A tryptophan, with its broad aromatic ring, sits on a strand of the molybdopterin synthase catalytic subunit from Alphaproteobacteria. It marks the site addressed here by a 65-residue minibinder.

Target sequence: MSLHTALVKIEEQKISSEKAKRFIYSDKNGAESIFVGRVRNENDGKKVTGVTYDAHDQAVIKSFQSICNDAKNKFDKNAKIFLEHAKGYVPVGEISILIAVGAGHRDEAFKICRYILEEVKHQSPIWKKEHYTGGKEEWLPGHSLRPQEKIK

Starting binder: GVSILELSNEDFKEVMRKFRIIAKRRLRAAGLPSEAPVIFAFLSDEAMDEIFAELLAEYEREHGQ

A model of the two together, with the target as the first chain:
């Protein structure tokens, strides 16, 4: 099959660019485009120590499949696509999302990669909480224990 | 019943469209932020599951399942 999608529980596995490169290879493809998103050490002037990603697993998995199938239909039906997103705590410098695309030609490879990134960002039910330096890293406030309760 | 994973691509998009409408309405009624992507941060897992369950049940009635 030409599509790999996963929500990766970072406590159990790591996202691997080498696995992605092997997956998207085809003698029929002349171009590869790979996007690696990593957690940065700053955001809006604040020092970041890590990000926790949470997700509605089934809806995310389905949205990934839907987005990638749409991308193939729009740009190159024979493209090979690898999409993984982290779930759980991701320290600074570690991969949060990896999109790898093998396509017949470079324009389609770029377009598919960009399309998937934008659609995941806007459509998939994934949210993040940033953790900031405020003292020693090991005791930073964990995730969103904000007083506002989630509604039922 | 039908799970989210069993839906066709087109049916999943419609379920998600309805989900966002319902979620936004509930958040507004509670005085909470209702713009994407925060919709998902302010709904509990239980609330999301409930909304999906209602939508999947509606889907089953409309499709004779």
């Amino acid at each position: 099959m030409s599509l790999h999608t996963a929500l990766v529980k970072i406590e159990e596995q790591k996202i691997s660019s080498e696995k992605a490169k092997r997956f998207i290879y085809s003698d029929k493809n002349g171009a590869e485009s790979i996007f690696v998103g990593r957690v940065r050490n700053e955001n809006d002037g604040k020092k970041v120590t890590g990000v926790t990603y949470d997700a509605h697993d089934q809806a995310v998995i389905k949205s990934f499949q839907s987005i990638c199938n749409d991308a193939k239909n729009k740009f190159d039906k024979n493209a090979k696509i690898f999409l993984e997103h982290a779930k759980g705590y991701v320290p600074v410098g570690e991969i949060s999302i990896l999109i790898a695309v093998g396509a017949g030609h470079r324009d389609e490879a770029f377009k598919i990669c960009r399309y998937i990134l934008e659609e995941v960002k806007h459509q998939s039910p994934i949210w993040k909480k940033e953790h900031y330096t405020g003292g020693k890293e090991e005791w930073l406030p964990g995730h969103s224990l904000r007083p506002q309760e989630k509604i039922k | 019943g039908v799970s989210i994973l069993e839906l066709s691509n087109e049916d999943f998009k419609e379920v998600m469209r309805k989900f966002r409408i319902i979620a936004k309405r509930r958040l507004r009624a509670a005085g909470l932020p209702s713009e994407a992507p925060v919709i998902f941060a302010f709904l509990s897992d239980e609330a999301m599951d409930e909304i999906f369950a209602e939508l999947l049940a509606e889907y089953e009635r409309e499709h004779g399942q």

Every structure and binding effect below comes from a computer model of the interface, and none is measured.

At the start, the binder's opening loop and first helix lie along the target helix that carries Gln58 to Asp70. Its central loop and second helix meet target His56, Pro125, Trp127 and the tail around Ile151. Each design edits the parent sequence, meaning the best binder so far, and is compared with it.

## Design 1

Problem: What does L7F/K13E/R26L/F52Y do? The binder's Leu7 backbone hydrogen-bonds to target Lys62, Lys13 pairs with target Asp70, Arg26 grazes the tail, and Phe52 rests against target His56 and Ala59.

Solution: The modelled interface deteriorates sharply, and the binder cannot be placed reliably. Glu13 may repel target Asp70, but the four effects cannot be separated.

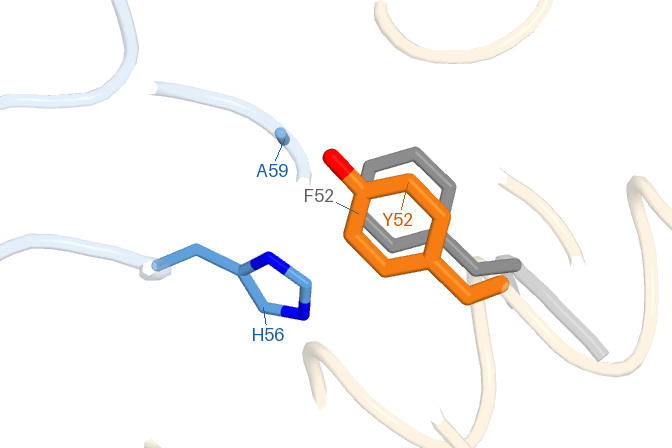
F52Y overlaid on the parent's pose near target His56 and Ala59, with the old side chain gray, the new one orange and target residues blue. Throughout, dashed lines are the polar contacts of just the one model drawn; some don't hold up in repeat predictions, and the text doesn't count them.

## Design 2

Problem: What about L7F alone, at the loop position whose backbone bonds to target Lys62?

Solution: This is a far poorer predicted binder, again with no dependable placement. Although the contact uses the backbone, a bulkier side chain may disturb the loop shape that presents it.

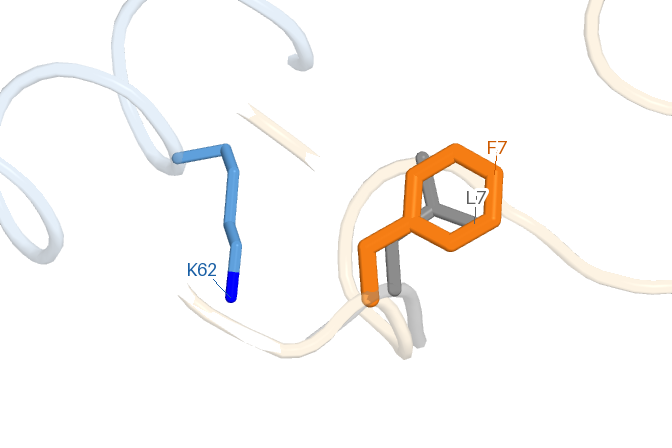
L7F beside target Lys62.

## Design 3

Problem: How does L5T/L32Y/F42D/F52N fare? Binder Leu5 lies against target Gln58, Ile61 and Lys62, and Leu32 brushes the tail. Phe42 shares a backbone hydrogen bond with target Ile151, and Phe52 covers target His56 and Ala59.

Solution: The modelled interface deteriorates greatly, leaving no trustworthy arrangement. Three hydrophobic side chains become smaller and polar, so lost packing is a plausible cause.

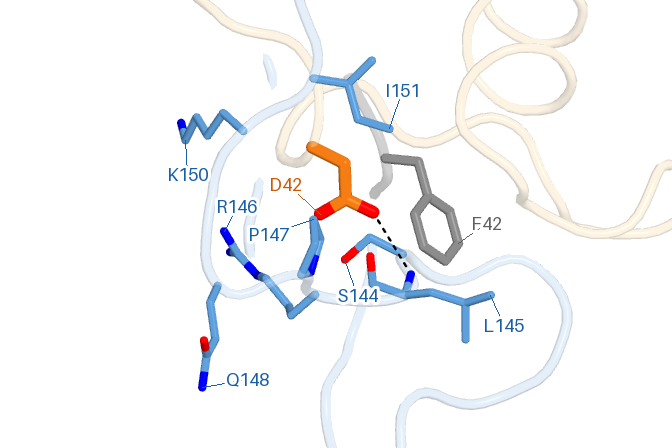
F42D near target Pro147, Lys150 and Ile151.

## Design 4

Problem: Binder Phe12, in the first helix, touches target Ala59, Lys62 and Ser63. In the central loop, Ala41 meets target Trp127, while Phe42 and Leu43 hold target Ile151. What follows from F12Y/A41Y/F42P/L43I?

Solution: A poorer predicted binder results. Tyr12 trades target Ala59 for Ser66, Tyr41 makes little contact, and Pro42 settles against target Trp127, Leu145 and Pro147. Binder Phe40 loses that tryptophan, and binder Arg20 loses a hydrogen bond. Proline's rigid backbone may be reshaping the loop.

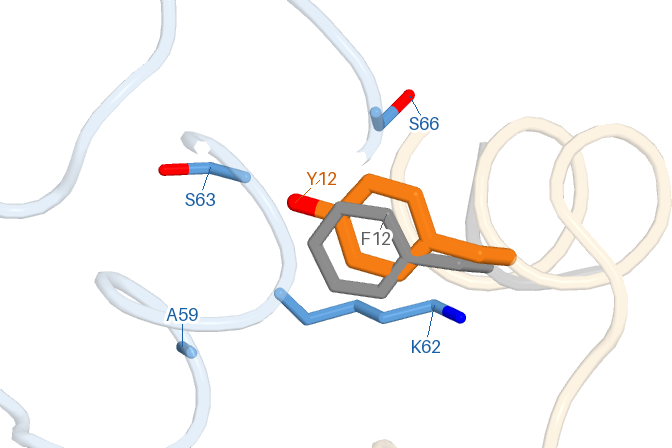
F12Y among target Ala59, Lys62, Ser63 and Ser66.

## Design 5

Problem: From the binder's first helix, Arg20 hydrogen-bonds to the backbone of target Gln123. What is the effect of R20Q?

Solution: The modelled interface deteriorates. Gln20 makes no lasting contact, probably because glutamine is too short to span the gap.

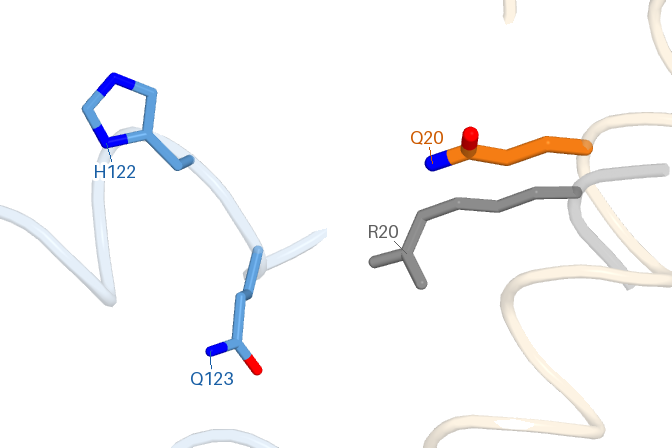
R20Q near target His122 and Gln123.

## Design 6

Problem: Where does S8P/I21E/F42N/G64N lead? Binder Ser8 skims target Lys62, Phe42 has its backbone bond to target Ile151, and Ile21 and Gly64 have no regular partner.

Solution: Predicted binding is about level, and the parent sequence stays. Asn42 only brushes the tail, suggesting that the bond to target Ile151 is dispensable.

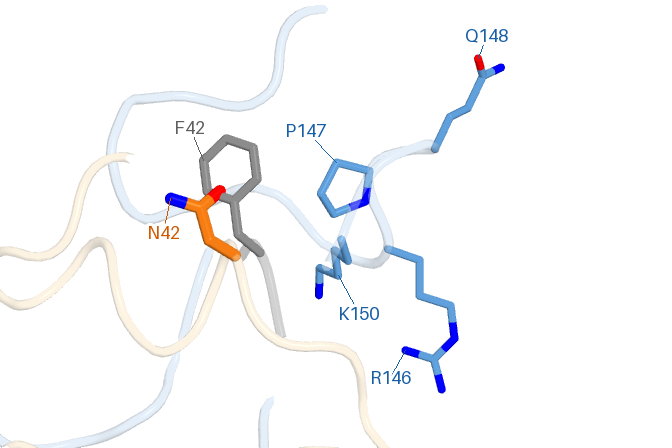
F42N near target Arg146, Pro147, Gln148 and Lys150.

## Design 7

Problem: Glu54, in the binder's second helix, has no persistent target contact. What does E54I change?

Solution: The modelled interface is essentially unchanged, and the edit is not kept. Ile54 also finds no partner, so its hydrophobic surface presumably has nothing on the target to cover.

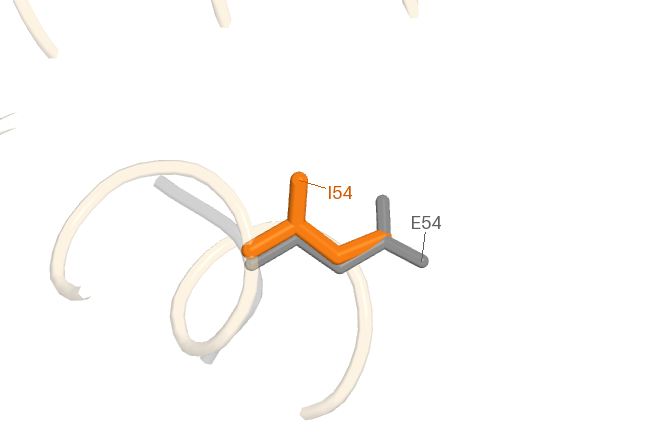
E54I, with no target residue close enough to draw.

## Design 8

Problem: Asp45, early in the same helix, also lacks a persistent contact. What does D45K change?

Solution: The modelled interface improves, and this becomes the parent sequence. Lys45 forms a salt bridge with target Asp54 and lies against target Trp127. Lysine probably suits both, offering a positive tip to the acid and a hydrocarbon stem to the ring, which apparently outweighs the like charge of nearby target Lys87.

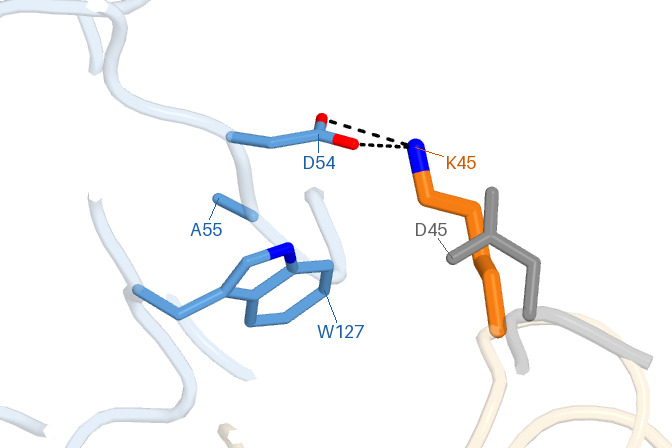
D45K with target Asp54, Ala55 and Trp127.

## Design 9

Problem: What comes of L5S/N9K/P37Q/A41D? Binder Leu5 contacts target Gln58 and Ile61, and Asn9 hydrogen-bonds to target Ser66 and Asp70. Pro37 meets target His122 and His143, while Ala41 now touches target Pro141.

Solution: The design is a much poorer predicted binder, with no reliable position on the target. Losing leucine's packing and asparagine's hydrogen bonds could explain this, though neither is tested alone.

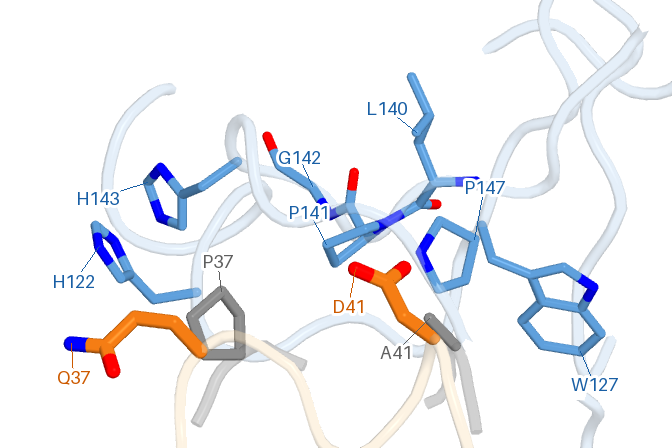
A41D and P37Q overlaid on the parent's pose near target His122, Pro141 and His143.

## Design 10

Problem: Binder Leu32 touches target Ile151, Pro37 and Ala41 sit as just described, and Met48, in the second helix, lies against target His56 and Trp127. How does L32I/P37K/A41Y/M48Y compare?

Solution: The modelled interface holds about even, so the parent sequence remains. Tyr41 hydrogen-bonds to the backbone of target Lys121 and Ser124, and Tyr48 adds target Pro125. However, Ile32 leaves the target and Lys37 gives up target His143, so gains and losses may cancel.

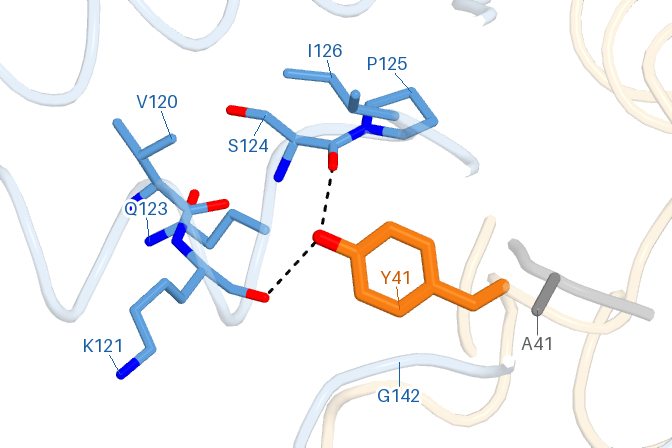
A41Y near target Lys121, Ser124, Pro125 and Gly142.

## Design 11

Problem: What happens with N9E/I22T/F42M/L43I? Binder Asn9 bonds to target Ser66 and Asp70, Ile22 has no regular partner, and Phe42 and Leu43 engage the target's tail.

Solution: This is a poorer predicted binder. It shifts on the target, and Met42 and Ile43 make only glancing contacts. Glu9 bonds to target Asn69 but sits near target Asp70, where repulsion between acids probably contributes.

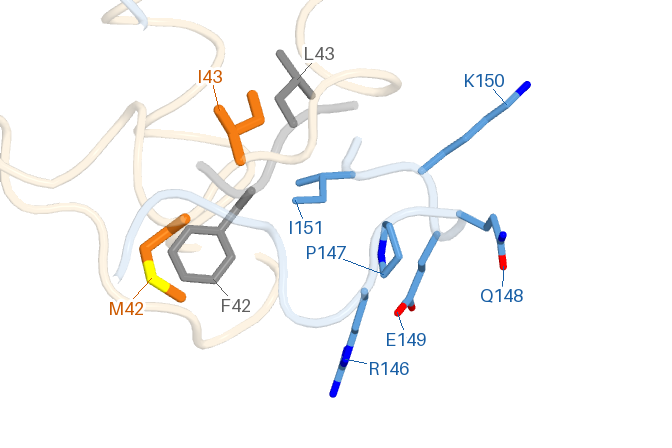
F42M and L43I beside target Arg146 through Ile151.

## Design 12

Problem: N9D/V38G/F40S/F42E again replaces binder Asn9 and Phe42, along with Val38, which touches target Pro141, and Phe40, which covers target Ser124 and Pro125. What is the result?

Solution: The modelled interface deteriorates severely, and the binder moves. Asp9 keeps the bond to target Ser66 but brings its charge near target Asp70, Glu42 disengages, and binder Lys45 loses its salt bridge. Gly38 and Ser40 make new bonds to the target backbone, apparently too little to compensate.

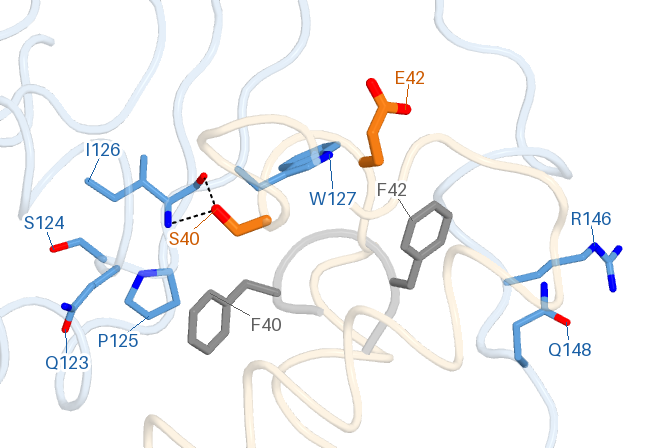
F40S and F42E near target Pro125, Ile126, Trp127 and Arg146.

## Design 13

Problem: Phe52, in the binder's second helix, rests on target His56 and Ala59. What does F52L do by itself?

Solution: It makes a poorer predicted binder. Leu52 keeps target His56 but loses Ala59. The smaller side chain probably leaves this patch underfilled, despite contacts gained elsewhere.

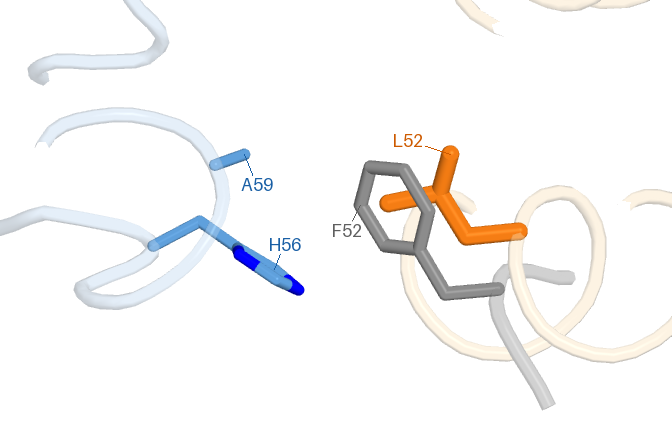
F52L beside target His56 and Ala59.

## Design 14

Problem: How does F12D/L27I/A30I/F40V turn out? Binder Phe12 lies on target Lys62, Ser63 and Ser66, Leu27 and Ala30 on target Ile151, and Phe40 on target Ser124 and Pro125.

Solution: The modelled interface deteriorates steeply, and no dependable complex emerges. Aspartate puts a charge where a ring had packed, and the branched isoleucines may strain the first helix. Either could contribute.

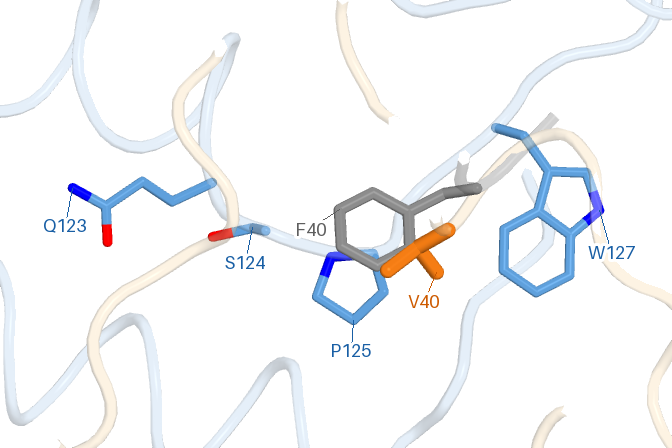
F40V overlaid on the parent's pose near target Ser124, Pro125 and Trp127.

## Design 15

Problem: In the current parent sequence, binder Arg20 no longer holds a steady contact. What does R20Y bring?

Solution: Predicted binding hardly moves, and the edit is left behind. Tyr20 reaches the backbone of target Gln123 with a hydrogen bond, while binder Phe40 loses target Ser124, perhaps offsetting the gain.

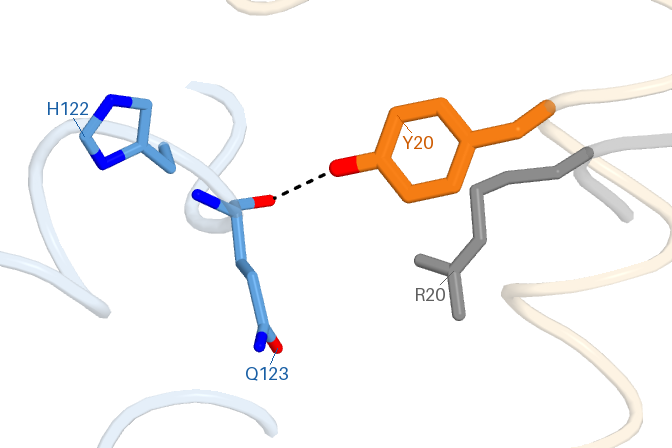
R20Y near target His122 and Gln123.

## Design 16

Problem: Ser3, in the binder's opening loop, only grazes target Gln58. What should we expect of S3V?

Solution: It gives a far poorer predicted binder. Val3 still grazes target Gln58, and binder Leu5 regains target Lys62. The contacts do not explain the drop.

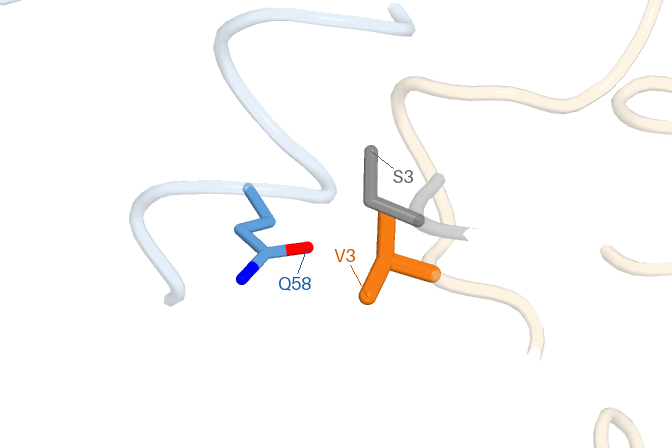
S3V beside target Gln58.

## Design 17

Problem: Binder Phe40 covers target Ser124 and Pro125, and Ala41 touches target Pro141. Met48 and Phe52 share target His56 and reach target Trp127 and Ala59, respectively. What does F40I/A41Y/M48Y/F52L produce?

Solution: The modelled interface improves, and all four edits are kept. The binder shifts, Ile40 touches only lightly, Tyr41 makes a backbone bond with target Gly142, and Ser3 bonds to target Gln58. Tyr48 spans target His56, Ala59, Pro125 and Trp127, so it may cover the alanine that Leu52 leaves. That could explain why F52L is tolerated here, although no single edit can be credited.

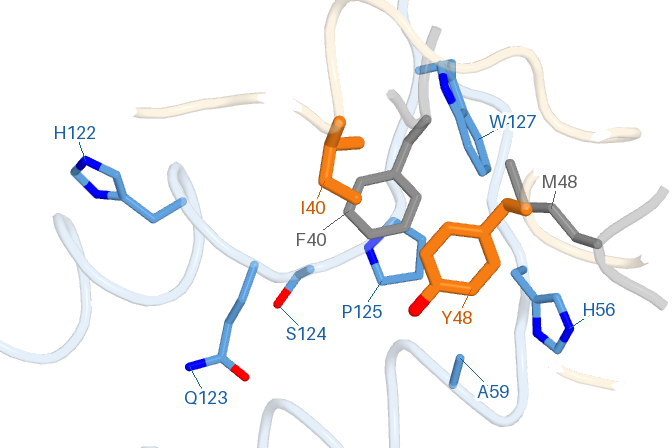
F40I and M48Y near target His56, Ala59, Pro125 and Trp127.

## What this target wants

Design 17 is the best overall. It carries F40I/A41Y/D45K/M48Y/F52L and is a far better predicted binder than the start.

Final binder: GVSILELSNEDFKEVMRKFRIIAKRRLRAAGLPSEAPVIIYFLSKEAYDEILAELLAEYEREHGQ

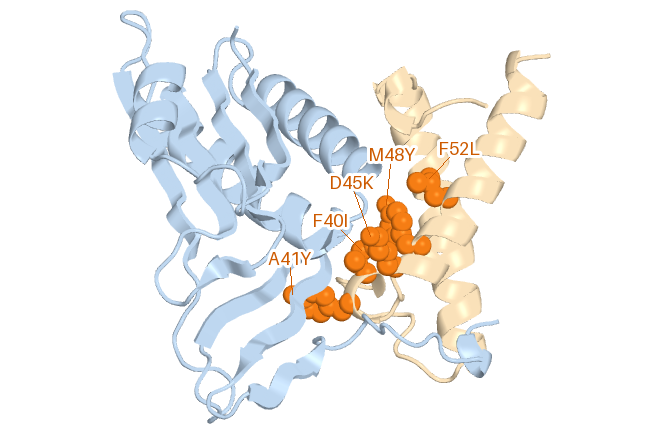
The final complex, with the target pale blue, the binder pale orange and side chains changed from the start as orange spheres.

Along the target helix, the predictions favor keeping the binder's hydrophobic Ile4, Leu5 and Phe12, with Asn9 donating hydrogen bonds and Lys13 offering positive charge to target Asp70. They also favor Ser3 and Leu7, where valine and phenylalanine, respectively, are each very costly.

Around target Trp127, the clearest preference is for binder Lys45, which also reaches target Asp54. Binder Ile40, Tyr41, Tyr48 and Leu52 are favored as a set, with Tyr48 supplying broad aromatic packing beside Asp49, which bonds to target His56. The original grip on target Ile151 appears less important.

The predictions argue against shrinking binder position 52 on its own and, less certainly because those edits come in groups, against acids at binder positions 9, 12 and 13.